A glutamine on a loop of the target, a PepSY domain-containing protein from Enterococcaceae, lies among all three light-chain binding loops of the starting antibody Fv. A nearby proline meets the heavy chain, and valine-rich strands run alongside.

Target sequence: MNEPLAKEDISFDLNGNIPKLYIKGQEAGVVSMTNHYVTSHIWGEGTNAITFVYLTNDDPKQKVLSIDRITGEVMNQ

Starting Fv: VH: EVQLVQSGPELKKPGASVKVSCKASGYTFTEGFLNWVRQAPGQGLEWMGWINTNTGKTTYADDFKGRFVFSLDTSVSTAYLQISSLKAEDTAVYYCERIPFPNNWGQGTLVTVSS VL: DIQVTQSPSSLSASVGDRVTITCITSTDIKFALNWYQQKPGKVPKLLISGASFLQPGVPSRFSGSGSGTDFTLTISSLQPEDVATYYCLQAESYPFTFGQGTKVEIK

The two are predicted to dock like this:
Amino acid sequence: MNEPLAKEDISFDLNGNIPKLYIKGQEAGVVSMTNHYVTSHIWGEGTNAITFVYLTNDDPKQKVLSIDRITGEVMNQ
Amino acid sequence: EVQLVQSGPELKKPGASVKVSCKASGYTFTEGFLNWVRQAPGQGLEWMGWINTNTGKTTYADDFKGRFVFSLDTSVSTAYLQISSLKAEDTAVYYCERIPFPNNWGQGTLVTVSS
Amino acid sequence: DIQVTQSPSSLSASVGDRVTITCITSTDIKFALNWYQQKPGKVPKLLISGASFLQPGVPSRFSGSGSGTDFTLTISSLQPEDVATYYCLQAESYPFTFGQGTKVEIK
Repeated sequence: MNEPLAKEDISFDLNGNIPKLYIKGQEAGVVSMTNHYVTSHIWGEGTNAITFVYLTNDDPKQKVLSIDRITGEVMNQ
Repeated sequence: EVQLVQSGPELKKPGASVKVSCKASGYTFTEGFLNWVRQAPGQGLEWMGWINTNTGKTTYADDFKGRFVFSLDTSVSTAYLQISSLKAEDTAVYYCERIPFPNNWGQGTLVTVSS
Repeated sequence: DIQVTQSPSSLSASVGDRVTITCITSTDIKFALNWYQQKPGKVPKLLISGASFLQPGVPSRFSGSGSGTDFTLTISSLQPEDVATYYCLQAESYPFTFGQGTKVEIK
């Protein structure tokens, strides 16, 4: 059974040409990355979420991780 | 340049064994996984399983648990597929595939099993 | 095991046509779907991983979309060199499973 990842288990770096994702300090293989941004307005909160499809050094199953970039919370895994 | 070079075609009788090799070059062999994929003549692709080239850990699809064994010799950057107790239905092209990145395929090895 | 059903099994189209191939999975696989191309007499080639990520060197006329159980490979303008059998693979859970393939031909 995989234990859920906590916010502090995750970091990522989008400054280069290729996104980098780290899971518990280890670089993960990023298969795809999508950033969903909806600006805030007076009648609703916006959204800024990043979703990674990734795999790890020990498991090539393609896994999903979604993070709320505003709050830092893990939204989906 | 990443290359996966497989051993040549094999003609075998039922009950024999075969060992297909997949030699890697152009990348660090002990990083990543090698998938093994089967394609019977005129048929689609069938995932057999993978081997982790760092740890040697394997995973097999159910149909390939038993007679099919993945192994490594890291000193020569080579992976192996061994098939024992060959049956006519084992006749196929067997591919090794490097995953995840960069992705690359061996040229395939035809194994023909006939009496 | 996750069933992966491709449609159509085969198709014939003209150069320049938009071609759409679909894969439907028996369970939610999120985005864990790859697309492969196998030209006649050649080895398979990965086109798209993670439902939509185009592999380096793959022409931009290829695109992938979908999530969950319904996935699509699109060739926006079919070219003669695109004659091939296309396969999807679910990589969400073991065993990884291929679709049965879609053969694309030119009229």

The glutamine is Gln62 and the proline is Pro60. Antibody residues are always marked heavy or light, and all others belong to the target. Numbering runs sequentially along each chain, not by an antibody scheme. Every structure and outcome here is a computer prediction, not a measurement. Each trial makes substitutions in the parent, the best design up to that point.

## Trial 1

Light Phe53 rests against target Ser32, and light Phe96 against Pro60 and Lys61. What does light Phe53Met/Phe96Tyr do?

The variant is predicted to bind worse, and the starting design remains the parent. It cannot be placed reliably on the target, so its contacts are unknown. Either the lost ring or the added hydroxyl could be responsible.

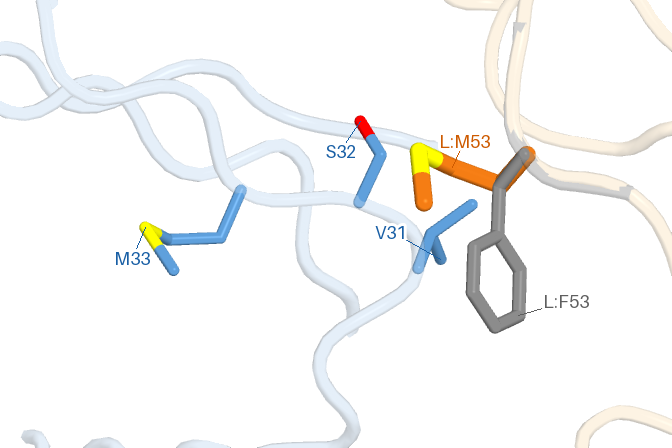
Light Phe53Met overlaid on the parent's pose, with the old side chain gray, the new one orange, and target Val31, Ser32 and Met33 blue. Each close-up shows one of several predicted models, with close polar atoms joined by dashes; the text goes by what most predictions agree on, which may be fewer bonds.

## Trial 2

Heavy Pro100, in CDR-H3, touches target Leu55, while light Phe53, in CDR-L2, touches Ser32. How does heavy Pro100Leu with light Phe53Arg fare?

Predicted binding is improved, and this becomes the parent. Heavy Leu100 lies against Val31. Light Arg53 contacts Val31 and Ser32 and hydrogen-bonds to the Val30 backbone. Light Ser49 gains a bond to the Val31 backbone, and the backbone bond from light Gly50 moves from Gln62 to Ser32. Better hydrogen bonding along this strand probably helps, though neither substitution is tested alone.

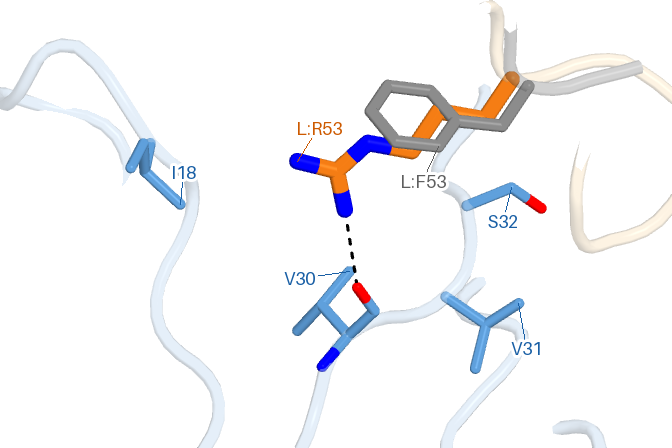
Light Phe53Arg beside target Ile18, Val30, Val31 and Ser32.

## Trial 3

Heavy Leu100 touches target Val31, heavy Phe101 covers Gly29, Val30, Val31 and Leu55, and light Glu92 grazes Lys61 and Gln62. What follows from heavy Leu100Gly/Phe101Pro with light Glu92Tyr?

The calculation strongly disfavors the combination, so it is dropped. No dependable pose emerges, but glycine and proline offer much less nonpolar surface and would plausibly leave the valine patch uncovered.

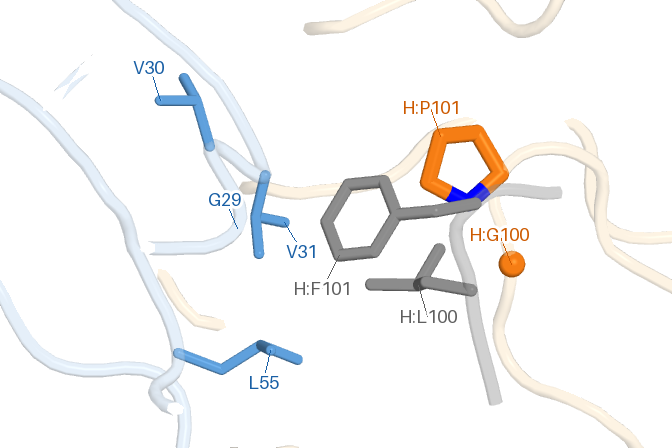
Heavy Leu100Gly/Phe101Pro overlaid on the parent's pose, near target Gly29, Val30, Val31 and Leu55.

## Trial 4

In CDR-L3, light Glu92 only brushes target Lys61 and Gln62, and light Ser93 only brushes Lys61. Does light Glu92Tyr/Ser93Asp matter?

Predicted affinity increases, and both substitutions are carried forward. The new side chains make the same marginal contacts as the old, so the contacts do not explain the gain. Moving the negative charge along by one position may suit the positive Lys61.

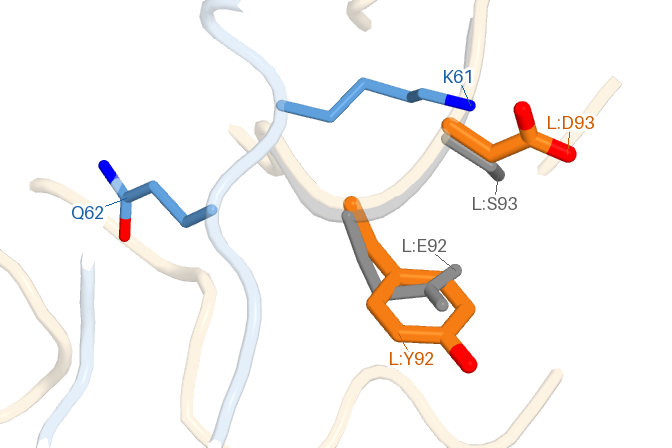
Light Glu92Tyr/Ser93Asp beside target Lys61 and Gln62.

## Trial 5

Heavy Leu100 sits against target Val31, light Asn34 hydrogen-bonds to Gln62, and light Ser49, a framework residue, bonds to the Val31 backbone. What is the effect of heavy Leu100Ile with light Asn34Asp/Ser49Ala?

Predicted binding is essentially unchanged, and the parent stays. Light Asp34 keeps the bond to Gln62, while heavy Ile100 just reaches Leu55 and light Ala49 skims Val31 and Ser32. Light Arg53 picks up a bond to the Val31 backbone, which may offset the one lost with the serine hydroxyl.

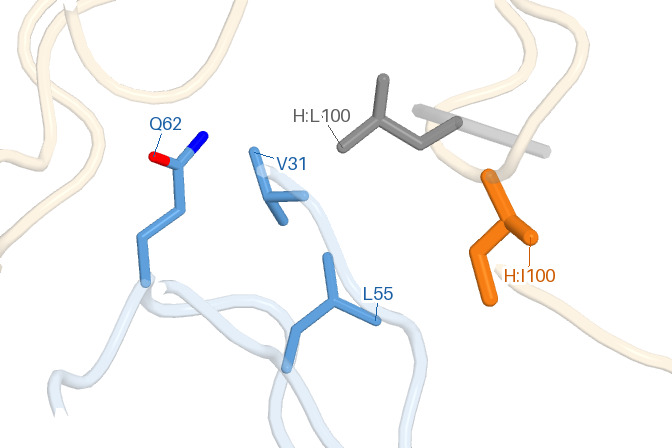
Heavy Leu100Ile with target Val31, Leu55 and Gln62.

## Trial 6

Heavy Phe33 lies along the target loop from Asn57 to Pro60, light Phe31 touches Val53, and light Tyr92 grazes Lys61 and Gln62. How does heavy Phe33Tyr with light Phe31Asn/Tyr92Glu compare?

It is predicted to bind far worse and is discarded. The pose shifts: heavy Tyr33 meets Leu55 and Pro60 and bonds to the Asn57 backbone, while light Asn31 meets Val64 and light Glu92 stays peripheral. CDR-H3 trades contacts, with heavy Ile99 leaving Pro60 and heavy Leu100 leaving Val31 for Gly29 and Leu55. Adding polar groups at two nonpolar contacts may unsettle the fit.

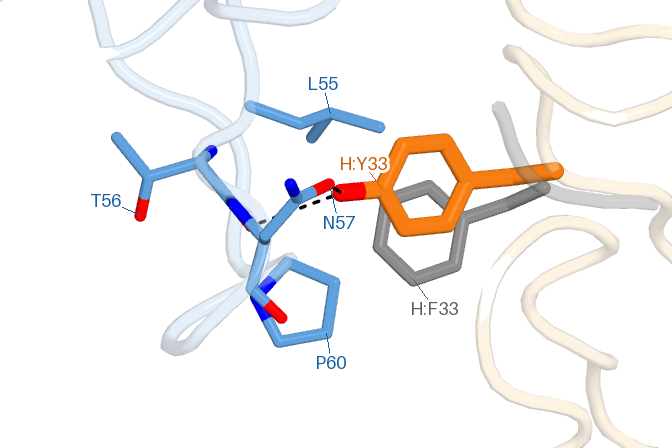
Heavy Phe33Tyr near target Leu55, Thr56, Asn57 and Pro60, with the parent overlaid on the new pose.

## Trial 7

Heavy Phe33Leu with light Phe31Trp keeps both positions hydrophobic, shrinking the side chain on the target's Asn57 to Pro60 loop and enlarging the one on Val53. What happens?

Predicted affinity decreases sharply, and the parent is retained. Heavy Leu33 reaches Asn57 and Pro60 but misses Asp58 and Asp59. Light Trp31 touches both Val53 and Val64, yet heavy Leu100 loses Val31 and heavy Phe101 loses Leu55. Shape seems to matter here: leucine covers less of the loop than a flat ring, and tryptophan may be too bulky.

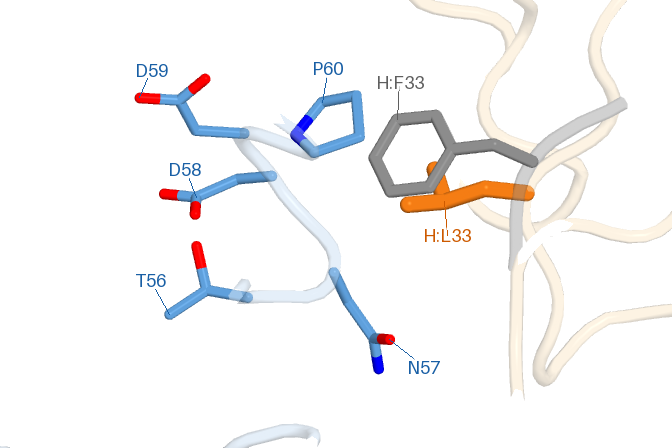
Heavy Phe33Leu beside the target loop from Thr56 to Pro60.

## Trial 8

In CDR-L1, light Lys30 touches target Val64 and bonds to the Gln77 backbone, light Phe31 rests on Val53, and light Leu33 hardly reaches Gln62. What does light Lys30Met/Phe31Leu/Leu33Tyr do?

The calculation favors this set, which becomes the parent. Light Met30 lies against Val64 and Gln77, and light Leu31 spans Val53 and Val64. Light Tyr33 bonds to Gln62 through its own backbone, and light Asp93 now forms a salt bridge with Lys61. Aliphatic side chains may fit the valines more closely and let nearby polar groups settle, but the credit cannot be divided.

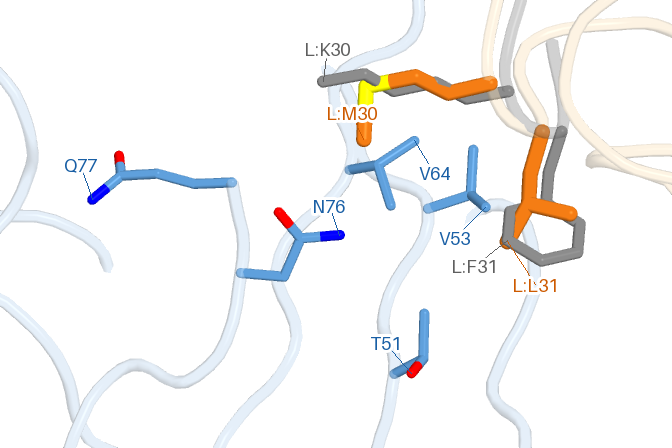
Light Lys30Met/Phe31Leu with target Thr51, Val53, Val64, Asn76 and Gln77.

## Trial 9

Light Asn34 hydrogen-bonds to target Gln62, and light Tyr92 lies at the fringe of Lys61 and Gln62. What comes of light Asn34Leu/Tyr92Leu?

Predicted binding is greatly reduced, and neither substitution is kept. Both leucines make only glancing contact. The bond from light position 34 disappears, as do those from light Tyr33 to Gln62 and light Ser49 to Val31. Since aspartate is tolerated in trial 5, the likely lesson is that the Gln62 amide needs a polar partner here.

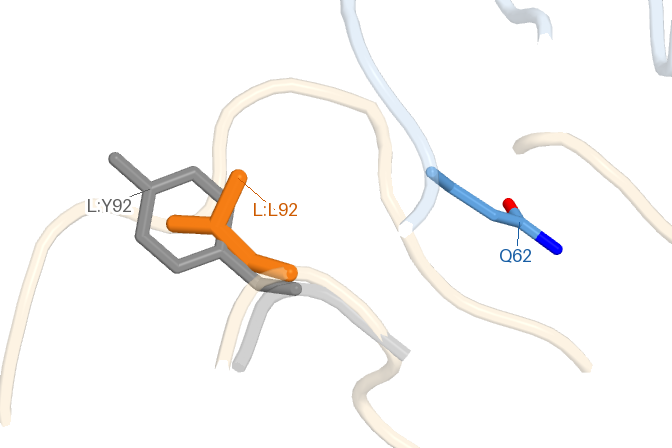
Light Tyr92Leu beside target Gln62.

## Trial 10

Light Met30 contacts target Val64 and Gln77, while light Ala91 sits against Gln62 and shares a backbone-to-backbone hydrogen bond with it. How does light Met30Tyr/Ala91Tyr fare?

The pair is predicted to weaken binding greatly, so the parent stands. The variant has no trustworthy pose. A tyrosine ring in the space of an alanine methyl could crowd Gln62, although light Tyr30 may contribute too.

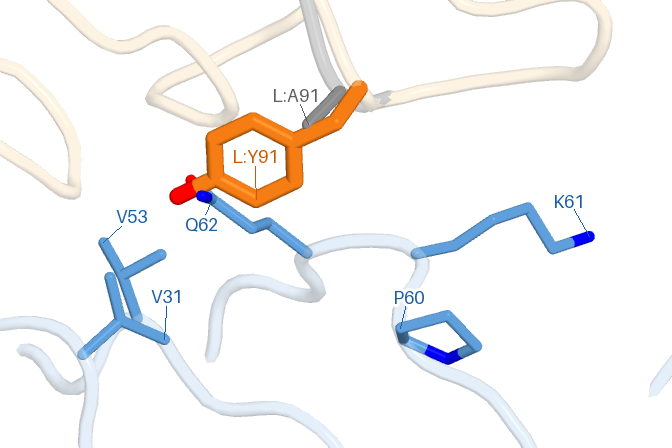
Light Ala91Tyr overlaid on the parent's pose, near target Pro60, Lys61 and Gln62.

## Trial 11

Light Arg53 bonds to the target's Val30 backbone and touches Ser32, and light Ala91 adjoins Gln62. What about light Arg53Trp/Ala91Val?

This variant is predicted to bind worse and is set aside. Light Val91 preserves the alanine's contacts, and light Trp53 keeps Ser32 but loses the Val30 bond. The bonds from light Ser49 and light Tyr33 also go, while light Gly50 gains one to Gln62. This partly undoes the network from trial 2, suggesting that arginine's long reach and hydrogen-bond donors matter.

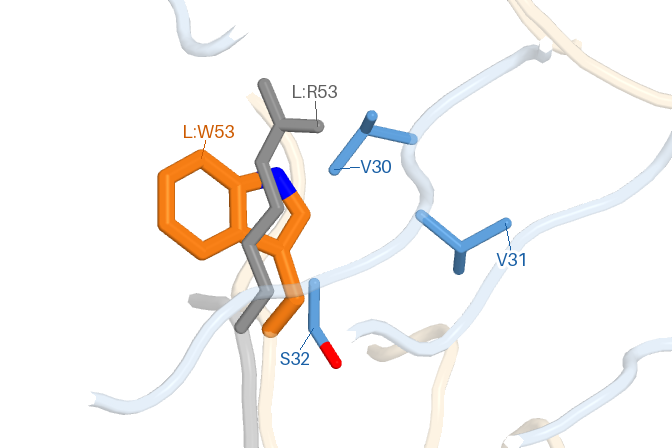
Light Arg53Trp beside target Val30, Val31 and Ser32.

## Trial 12

Heavy Phe33 lines the target loop from Asn57 to Pro60, heavy Trp50 meets Pro60, and light Tyr94 bonds to Asp59 and touches Lys61. What results from heavy Phe33Met/Trp50Leu with light Tyr94Lys?

Predicted affinity falls steeply, and the parent is kept. No reliable structure shows why. Aromatic faces pack well against proline, so removing these rings probably dismantles the loop's cradle, and the new lysine may also repel Lys61.

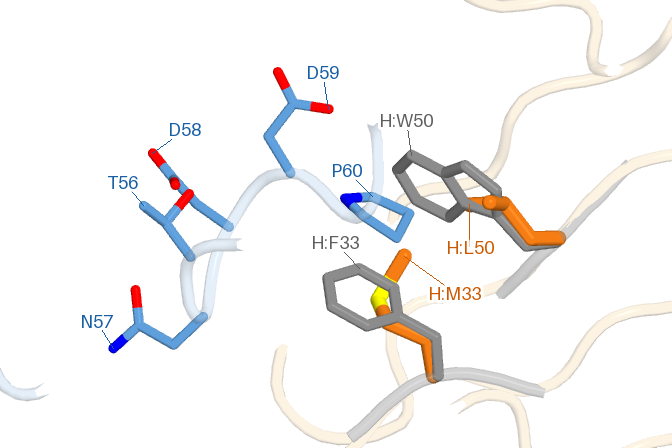
Heavy Phe33Met/Trp50Leu overlaid on the parent's pose, beside target Thr56 through Pro60.

## Trial 13

Heavy Trp50 touches target Pro60, light Leu31 spans Val53 and Val64, and light Arg53 engages Val30 and Ser32. How does heavy Trp50Ile with light Leu31Trp/Arg53Ser compare?

It is strongly disfavored by the calculation and goes no further. Heavy Ile50 still meets Pro60, light Trp31 retains only Val64, and light Ser53 bonds to Thr34 instead of Val30. Light Tyr94 gains contact with Pro60 but loses its Asp59 bond. Losses across the site probably add up.

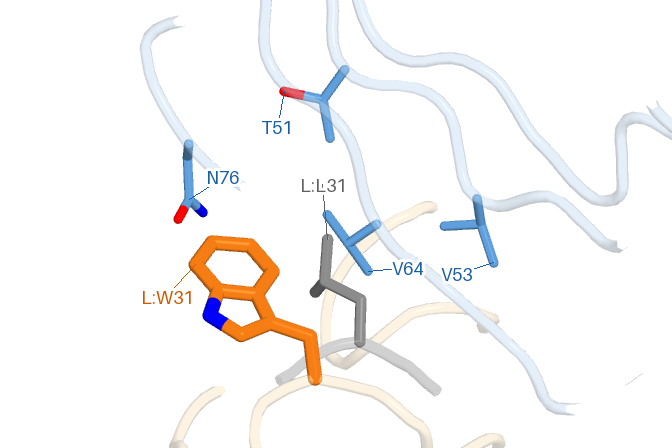
Light Leu31Trp with target Thr51, Val53, Val64 and Asn76.

## Trial 14

Heavy Phe33 covers target Asn57 through Pro60, heavy Ile99 touches Pro60, and light Ser52 skims Ser32 and Thr34. What does heavy Phe33Leu/Ile99Val with light Ser52His do?

Predicted binding is much reduced, leaving the parent in place. Light His52 gains a bond to Thr34, but heavy Leu33 again misses Asp58 and Asp59, and heavy Val99 leaves Pro60 and merely grazes Leu55. The light Asp93 salt bridge and light Tyr33 bond vanish too. A new peripheral bond apparently cannot repay looser packing around the loop.

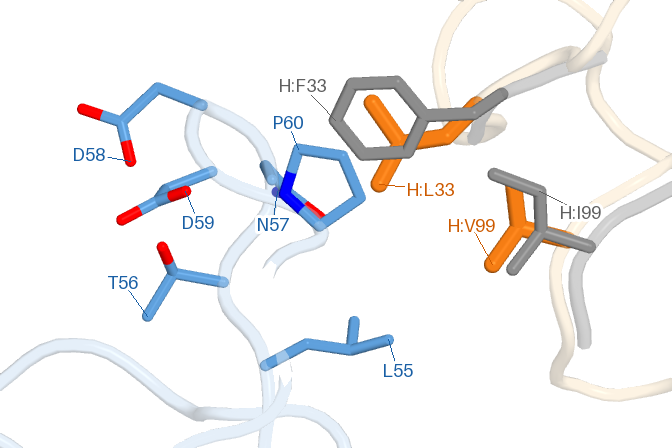
Heavy Phe33Leu/Ile99Val beside target Leu55 through Pro60.

## Trial 15

Light Leu31 lies on target Val53 and Val64, and the backbone of light Gly50 bonds to Ser32. What is the effect of light Leu31Phe/Gly50Gln?

The variant is predicted to bind far worse and is not adopted. Its placement is uncertain. Earlier parents accommodate light Phe31, so suspicion falls mainly on the glutamine, which adds a side chain where the backbone closely approaches the target.

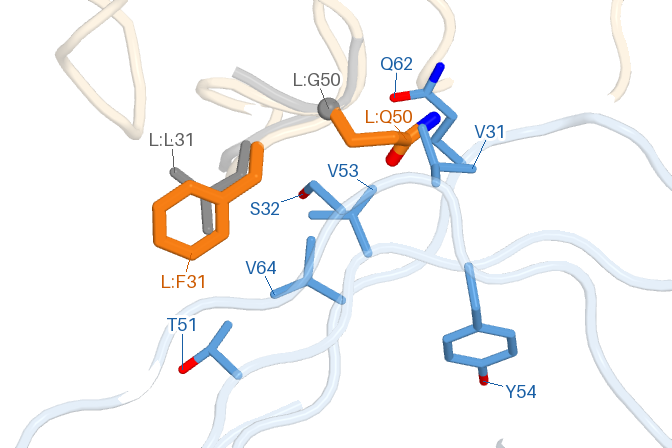
Light Leu31Phe/Gly50Gln overlaid on the parent's pose, near target Ser32, Val53, Gln62 and Val64.

## Trial 16

Heavy Phe33 rests along the target's Pro60 loop, light Ser49 bonds to the Val31 backbone, and light Gly50 bonds to Ser32. What follows from heavy Phe33Leu with light Ser49Gly/Gly50Lys?

A large decrease in affinity is predicted, and the parent stays. No credible pose is available to explain it. Losing the serine hydroxyl is tolerated in trial 5, so crowding by light Lys50 and loss of the heavy Phe33 ring are the likelier causes.

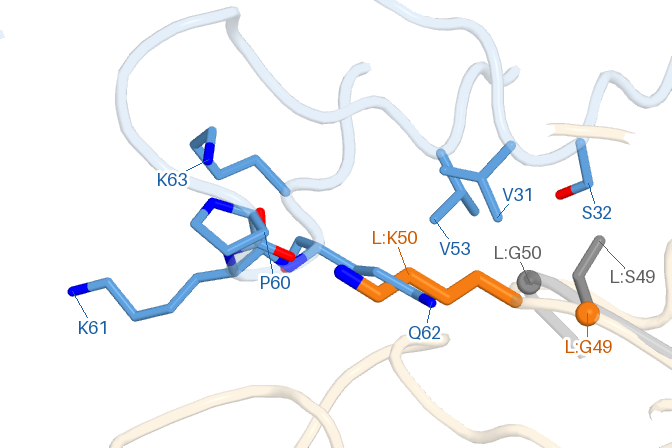
Light Ser49Gly/Gly50Lys overlaid on the parent's pose, near target Val31, Ser32, Val53 and Gln62.

## What this target wants

The best design overall comes from trial 8 and carries heavy Pro100Leu with light Lys30Met/Phe31Leu/Leu33Tyr/Phe53Arg/Glu92Tyr/Ser93Asp. It is predicted to bind far better than the start, with moderate confidence in its modelled interface.

Final Fv: VH: EVQLVQSGPELKKPGASVKVSCKASGYTFTEGFLNWVRQAPGQGLEWMGWINTNTGKTTYADDFKGRFVFSLDTSVSTAYLQISSLKAEDTAVYYCERILFPNNWGQGTLVTVSS VL: DIQVTQSPSSLSASVGDRVTITCITSTDIMLAYNWYQQKPGKVPKLLISGASRLQPGVPSRFSGSGSGTDFTLTISSLQPEDVATYYCLQAYDYPFTFGQGTKVEIK

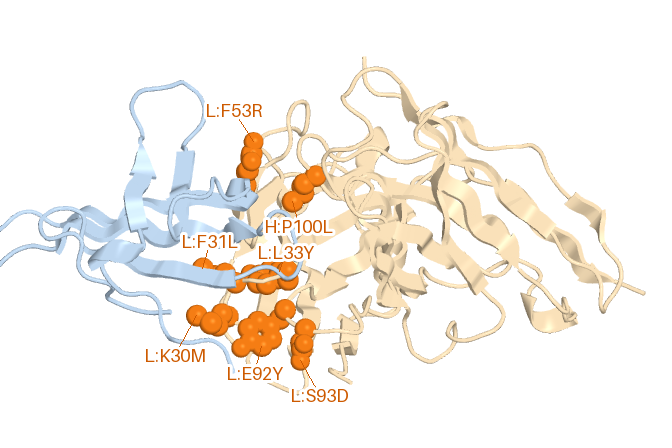
The final complex, with the target pale blue, the antibody pale orange, and side chains that differ from the start as orange spheres.

Because substitutions always come in groups, preferences at single positions are inferences. Around the target's Pro60 loop, the predictions favor an aromatic and hydrophobic cradle of heavy Phe33, heavy Trp50, heavy Ile99 and light Tyr94, with an acidic light Asp93 near Lys61. At Gln62, they favor a hydrogen-bonding side chain at light 34 and a small one at light 91.

Along the strands, they favor nonpolar cover from heavy Leu100 and heavy Phe101 near Val31, and medium-sized aliphatic side chains at light 30 and 31 over Val64 and Val53. Light Arg53 and light Gly50 supply hydrogen bonds to Val30 and Ser32.

The predictions disfavor designs that replace heavy Phe33 or heavy Trp50, strip nonpolar side chains from CDR-H3, leave Gln62 without its polar partner, or add bulk at light 31, 50 or 91.